# Nanobody mutations against an Alteromonadales chloramphenicol O-acetyltransferase

The binder, a nanobody, covers a patch of chloramphenicol O-acetyltransferase from Alteromonadales made up of two helices, their adjoining loops and the end of the chain. All structures and binding effects here are computed, not measured.

Target sequence: MKKIELSSWHRKEHFEFYTSFKQPFFNVCGTVDVTKPLNYCKENQLSFFICSLFLLGYTANQIEPFRLRINNNEVDIHDELEISCTVLNNDESFSFCEFGGCKNFDIFYQRATQQLAQVKNGYKSLTSSNNIDNKIFCSVLPWLHFTSFSHAQKQDEHDSVPRIVMGKYKKNHNEIAMPVSVEVHHALVDGLHVGQYFEKLQQNFDDFFDQ

Starting nanobody: QVQLQESGGGLVQAGGSLRLSCAASGSISRFFMSGWYRQAPGKEREFVAGITLGRSREYADSVKGRFTISRDNAKNTVYLQMNSLKPEDTAVYYCAVVDITSATTLTFGPSSLQYWGQGTQVTVSS

The target presents Y40 and N44 on one helix, followed by Q45 and L46 in a loop. The other helix carries D106, I107, Y109, Q110 and T113, and Q211 ends the chain. Numbering is sequential along each chain, not by an antibody scheme. Mutations are always in the binder, and each mutant is compared with its parent, the best design so far.

## R55G, I100L and Q114D

In CDR2, R55 hydrogen-bonds to target N44 and rests against Q211. In CDR3, I100 lies on target Y109, Q110 and T113, while binder Q114 has no steady contact. The mutations leave a weaker predicted binder.

G55 and D114 make no lasting contact, and L100 keeps only Y109. Binder R30 replaces S27 as the partner of target Q45, which probably cannot offset the losses on both helices.

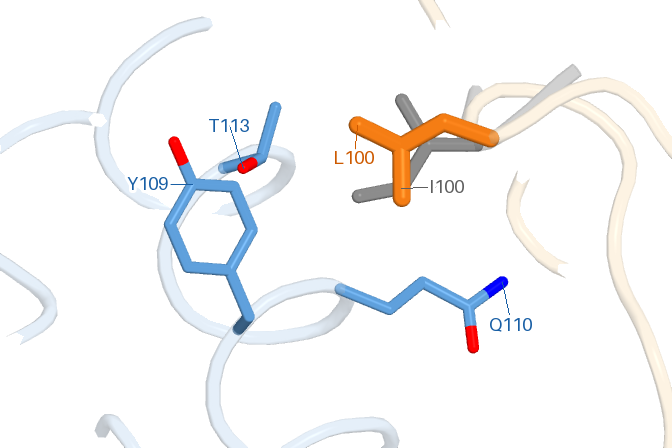
I100L beside target Y109, Q110 and T113, with the old side chain gray, the new one orange and target residues blue. Dashes in these pictures mark polar contacts in a single prediction; the description keeps to bonds found in a majority of the models.

## S27T, G54P and I100L

S27 in CDR1 hydrogen-bonds to target Q45, the backbone of G54 in CDR2 bonds to target D106, and I100 sits on the same helix as D106. Compared with the parent, these mutations produce far looser predicted binding.

The mutant cannot be placed reliably on the target. Proline is a plausible culprit, since it has no backbone NH to offer an aspartate.

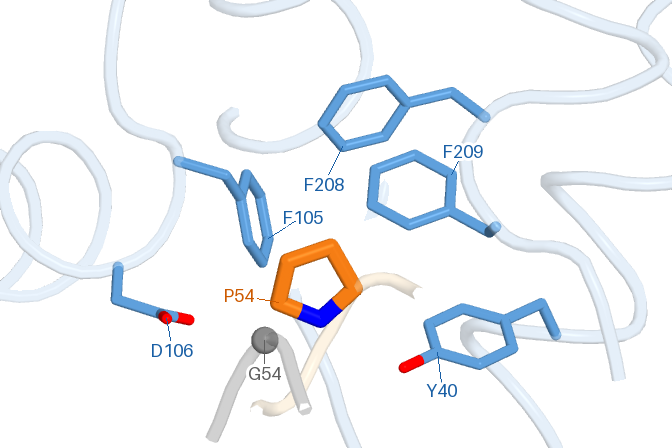
G54P near target Y40, F105 and D106.

## S27L, S29F and L53F

The two CDR1 serines hydrogen-bond to target Q45 and the N44 backbone, respectively. L53 in CDR2 nestles against target L46 and Y109, its backbone bonded to D106. Computed for this mutant: much weaker binding.

No dependable complex emerges. Both serine hydroxyls are gone, and a rigid ring may not fit the space that leucine fills.

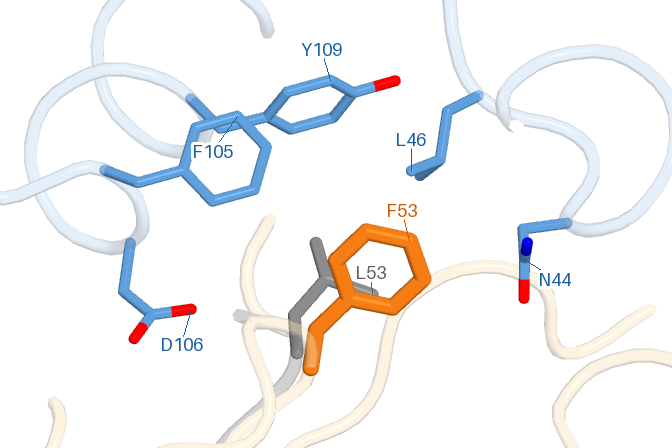
L53F, laid onto the parent's pose, among target N44, L46, D106 and Y109.

## S27A, S29G and L106F

S27 and S29 bond to the target's N44–Q45 stretch, and binder L106 in CDR3 leans on target I107. Per the model, binding moves downward from the parent.

A27 and G29 lose touch with the target. F106 reaches Q110 as well as I107, binder R30 settles on Q45, and R55 gains a bond to target Y40. These gains apparently do not repay the lost serine bonds.

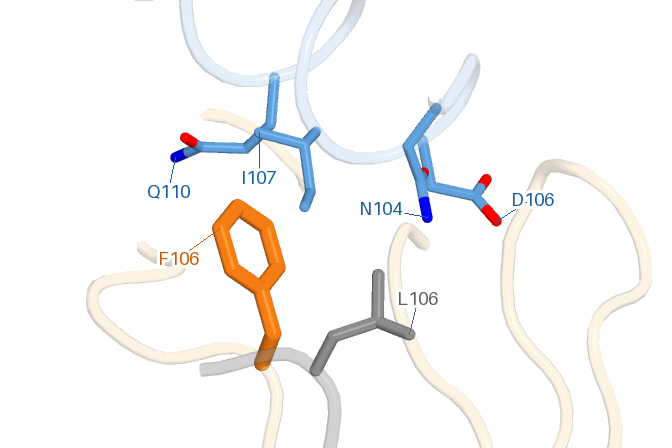
L106F beside target I107 and Q110.

## R55H and S56T

R55 bridges target N44 and Q211, while its CDR2 neighbor S56 only grazes target D106. The mutant complex is likely looser than the parent's.

H55 still touches Q211 but loses the N44 hydrogen bond, and T56 stays as marginal as the serine. Histidine is probably too short to span both sites.

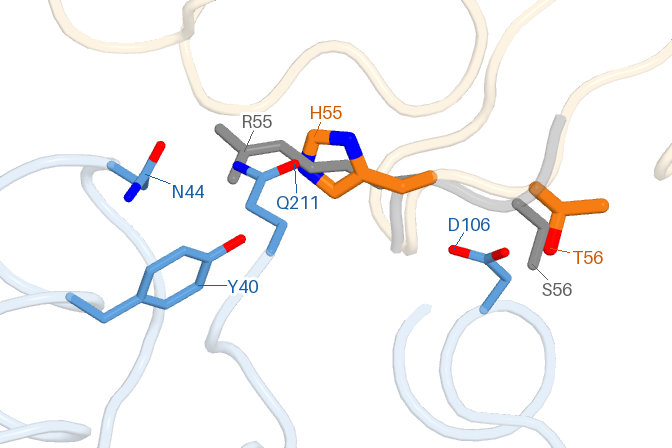
R55H and S56T with target Y40, N44, D106 and Q211.

## R55L, I100H and A103Q

R55 bonds to target N44, I100 covers Y109, Q110 and T113, and the backbone of A103 in CDR3 bonds to target Q110. In the model, this combination seems strongly unfavorable to binding.

The binder's position becomes uncertain. Leucine cannot supply arginine's hydrogen bond, and polar histidine may suit the surface around Y109 poorly.

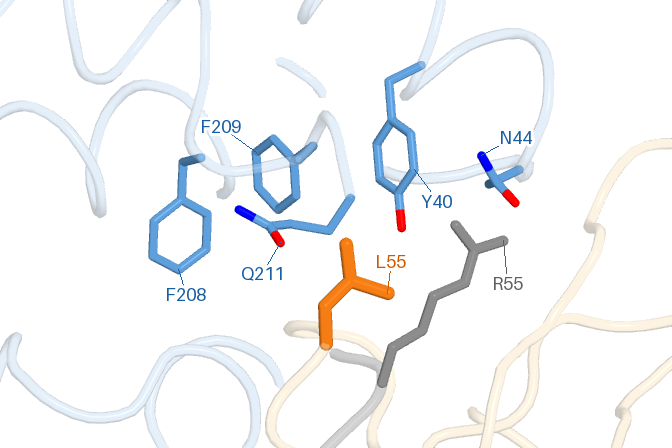
R55L near target Y40, N44 and Q211.

## G54Y, R57Y and A103P

G54 and A103 bond through their backbones to target D106 and Q110, respectively, and R57 in CDR2 brushes target Q211. The mutations leave a far weaker predicted binder.

There is no trustworthy pose to inspect. Tyrosine may crowd the close approach that glycine allows, and proline could distort CDR3.

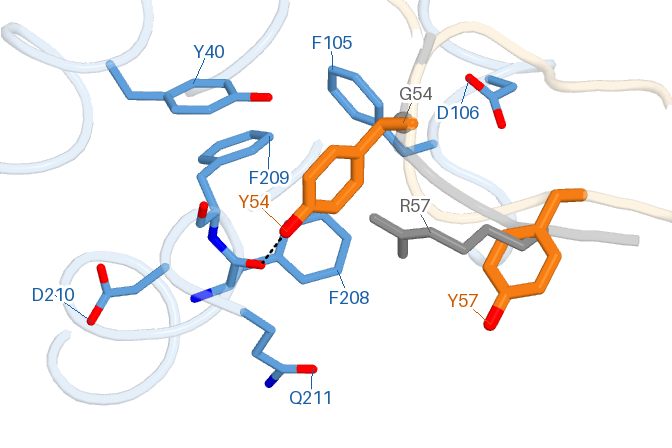
G54Y and R57Y near target Y40, D106 and Q211.

## T52S, S56G and L106W

T52 in CDR2 both hydrogen-bonds to target D106 and presses against it. S56 skims that aspartate, and binder L106 contacts target I107. Against the parent, this set produces much looser computed binding.

The model settles on no clear arrangement. Serine keeps the hydroxyl but drops a methyl group, glycine may loosen CDR2, and tryptophan may be too bulky.

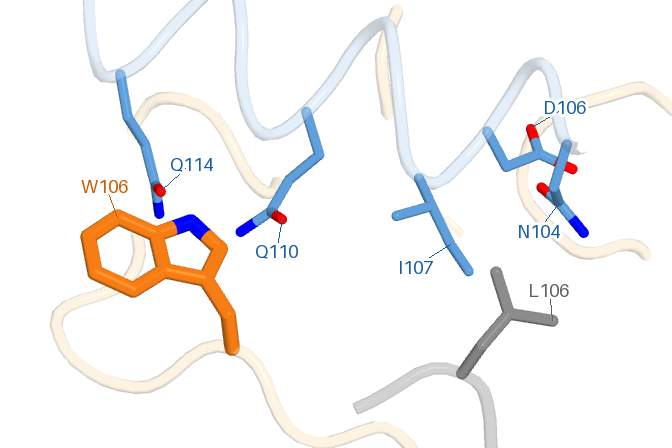
L106W, laid onto the parent's pose, beside target I107 and Q110.

## F32I, G54D and I100D

F32 in CDR1 lies across target D106 and Q110, G54 bonds to D106, and I100 rests further along that helix. Computed for the three together: far weaker binding.

Docking is unreliable. D54 would put a negative charge beside the target's aspartate, D100 would replace nonpolar packing with a charge, and I32 lacks the flat ring. Any of these could be responsible.

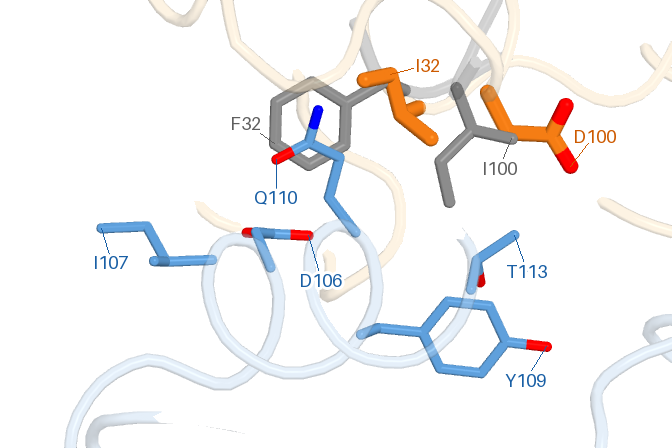
I100D and F32I, laid onto the parent's pose, along target D106, Y109, Q110 and T113.

## F32S, R55E and R57S

F32 covers target D106 and Q110, R55 engages N44 and Q211, and R57 just reaches Q211. Modelled binding moves sharply downward.

No convincing complex forms. Serine would leave the ring's space empty, and trading two arginines for glutamate and serine may be costly near the target's acidic chain end.

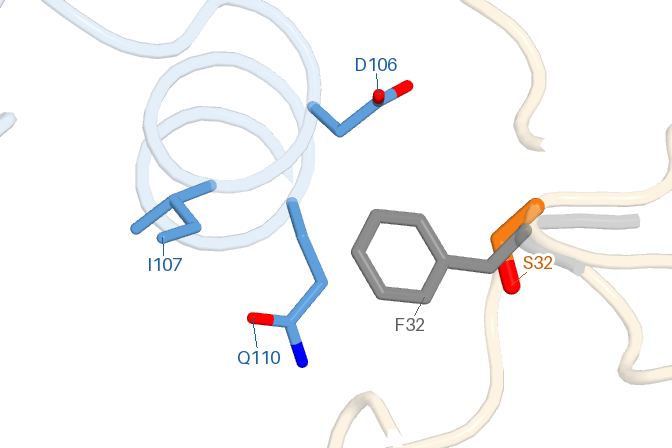
F32S, laid onto the parent's pose, facing target D106, I107 and Q110.

## F32R and T52M

F32 and T52 both sit against target D106, with T52 adding a hydrogen bond and F32 extending to Q110. The mutant complex is likely much looser than the parent's.

Its geometry is unresolved. Arginine could in principle pair with D106, but losing the ring and the threonine hydroxyl may matter more.

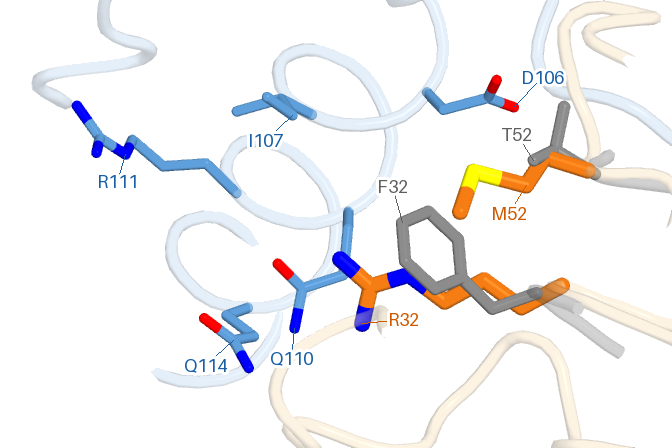
F32R and T52M, laid onto the parent's pose, near target D106 and Q110.

## R30Q and I100L

R30 in CDR1 has no steady partner, and I100 contacts target Y109, Q110 and T113. In the model, the pair seems favorable to binding, and this mutant becomes the parent.

Q30 hydrogen-bonds to the backbone of target Q45. L100 keeps all of isoleucine's contacts and adds a backbone bond to Q110. These gains apparently outweigh the loss of bonds from binder S27 to Q45 and framework N73 to N44. I100L also appears in two earlier mutants with weaker predictions, so its effect cannot be separated from that of its companions.

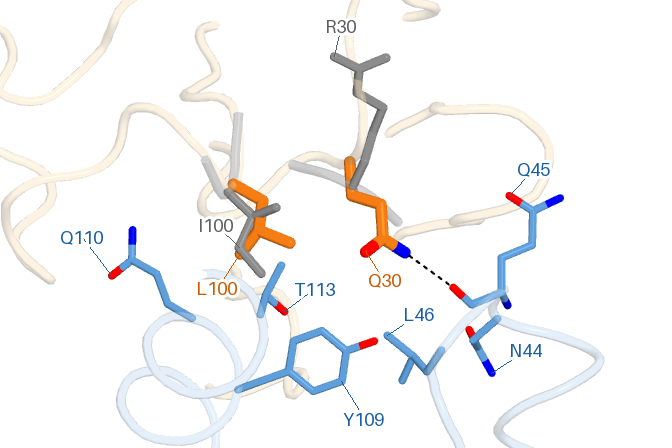
I100L and R30Q with target N44, Q45, Y109, Q110 and T113.

## F32W and S56T

F32 rests on target D106 and Q110, and S56 lies at the fringe of D106. The mutations leave a binder predicted to be about as good as the parent, which is retained.

W32 preserves the packing and adds a hydrogen bond to the D106 backbone, presumably through its ring NH. T56 remains peripheral. The contacts do not explain why the extra bond brings no gain.

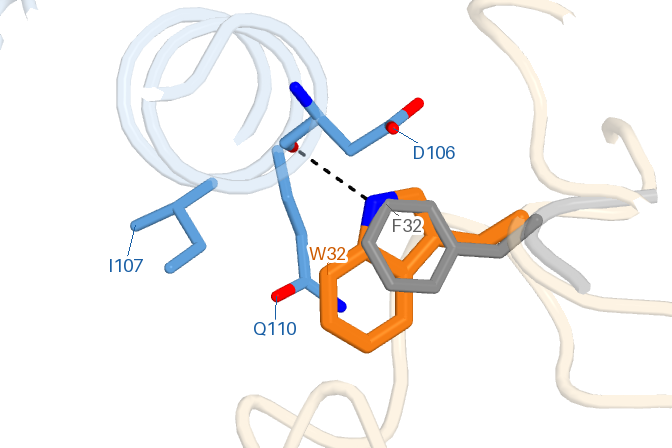
F32W against target D106, I107 and Q110.

## Q30L and R55T

Q30 bonds to the backbone of target Q45. In this parent, R55 lies against target Y40 and Q211 and bonds to N44. Changing both produces far looser predicted binding.

The mutant has no well-defined placement. Leucine's side chain cannot hydrogen-bond, and threonine probably lacks arginine's reach.

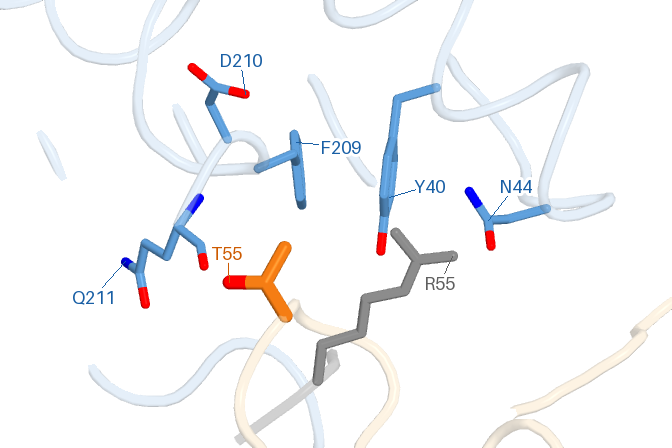
R55T near target Y40, N44 and Q211.

## F31N, R57T and L113M

Binder F31 in CDR1 and L113 in CDR3 have no regular target contact, while R57 now hydrogen-bonds to target Q211. Computed for this mutant: much weaker binding.

The predicted pose is doubtful. One peripheral bond hardly explains so large a drop, and F31 may help shape the binding loops.

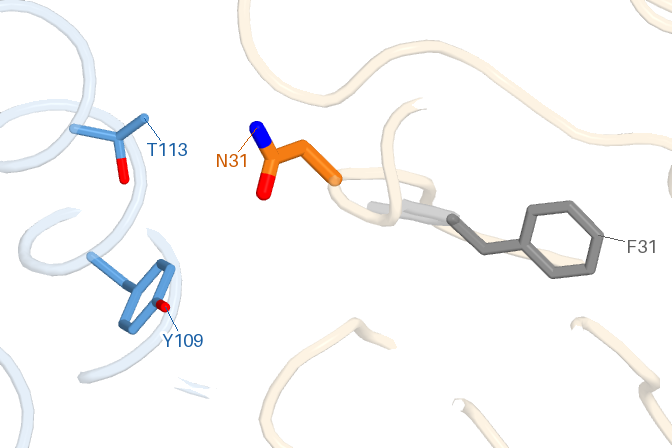
F31N, laid onto the parent's pose, near target Y109 and T113.

## F32W, P110A and L113M

F32 spans target D106 and Q110, while the binder's own P110 and L113, both in CDR3, make no steady contact. Per the model, binding moves upward, and all three mutations carry forward into the new parent.

W32 again bonds to the D106 backbone. A110 and M113 stay off the target, but the backbone bond to target Q110 passes from binder A103 to S102. Since F32W gives no gain alongside S56T, a resettling of CDR3 may contribute, though no mutation is isolated.

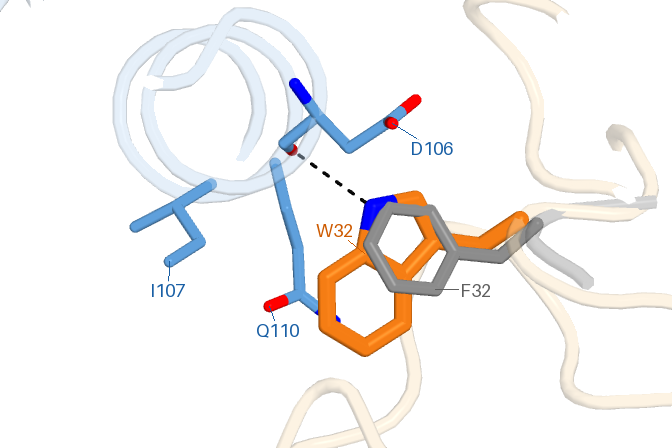
F32W beside target D106, I107 and Q110.

## Q30E and L53Y

Q30 now bonds to the backbones of target N44 and Q45. L53 fits against target L46 and Y109, with a backbone bond to D106. The mutant complex is likely far looser than the parent's.

The model cannot position it with confidence. Glutamate cannot donate hydrogen bonds to backbone carbonyls as glutamine can, and tyrosine, like phenylalanine earlier, may overfill the leucine's site.

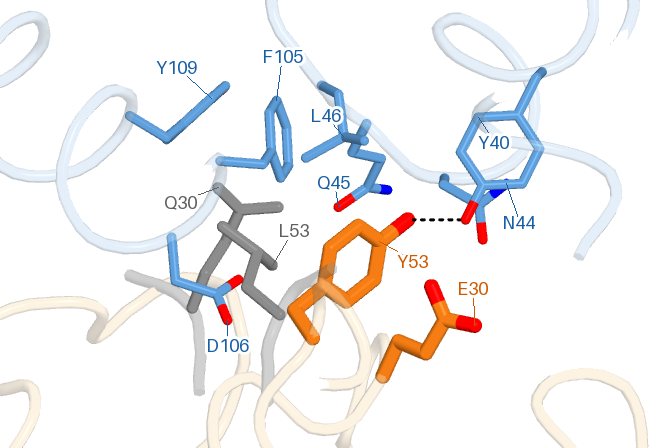
L53Y and Q30E near target N44, Q45, L46 and Y109.

## Final design

The best design carries R30Q, F32W, I100L, P110A and L113M. Its interface is confidently modelled, and its predicted binding is far better than that of the starting nanobody.

Final sequence: QVQLQESGGGLVQAGGSLRLSCAASGSISQFWMSGWYRQAPGKEREFVAGITLGRSREYADSVKGRFTISRDNAKNTVYLQMNSLKPEDTAVYYCAVVDLTSATTLTFGASSMQYWGQGTQVTVSS

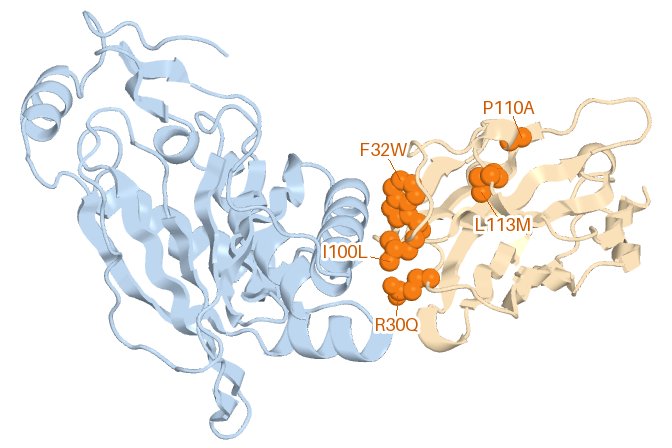
The whole final complex, with the target pale blue, the binder pale orange and the side chains that differ from the start as orange spheres.

## What the target wants from a binder

The predictions favor a binder that surrounds target D106, with a hydroxyl from T52, backbone bonds from L53 and G54, and an aromatic ring at position 32, tryptophan in the best design. They favor medium-sized aliphatic side chains on the nearby surfaces: L53 against target L46 and Y109, L100 against Y109, Q110 and T113, and binder L106 against I107. The CDR3 backbone supplies hydrogen bonds to target Q110.

Around target N44 and Q45, the preference is for polar partners: glutamine at binder position 30, framework N73, and a long arginine at 55 that also lies on Y40.

Every mutant simultaneously carries at least two changes, so the cautions are inferences. The predictions argue against replacing T52, G54 or R55, putting aromatic rings at 53 or 106, removing the ring at 32, and placing polar or charged side chains at 100.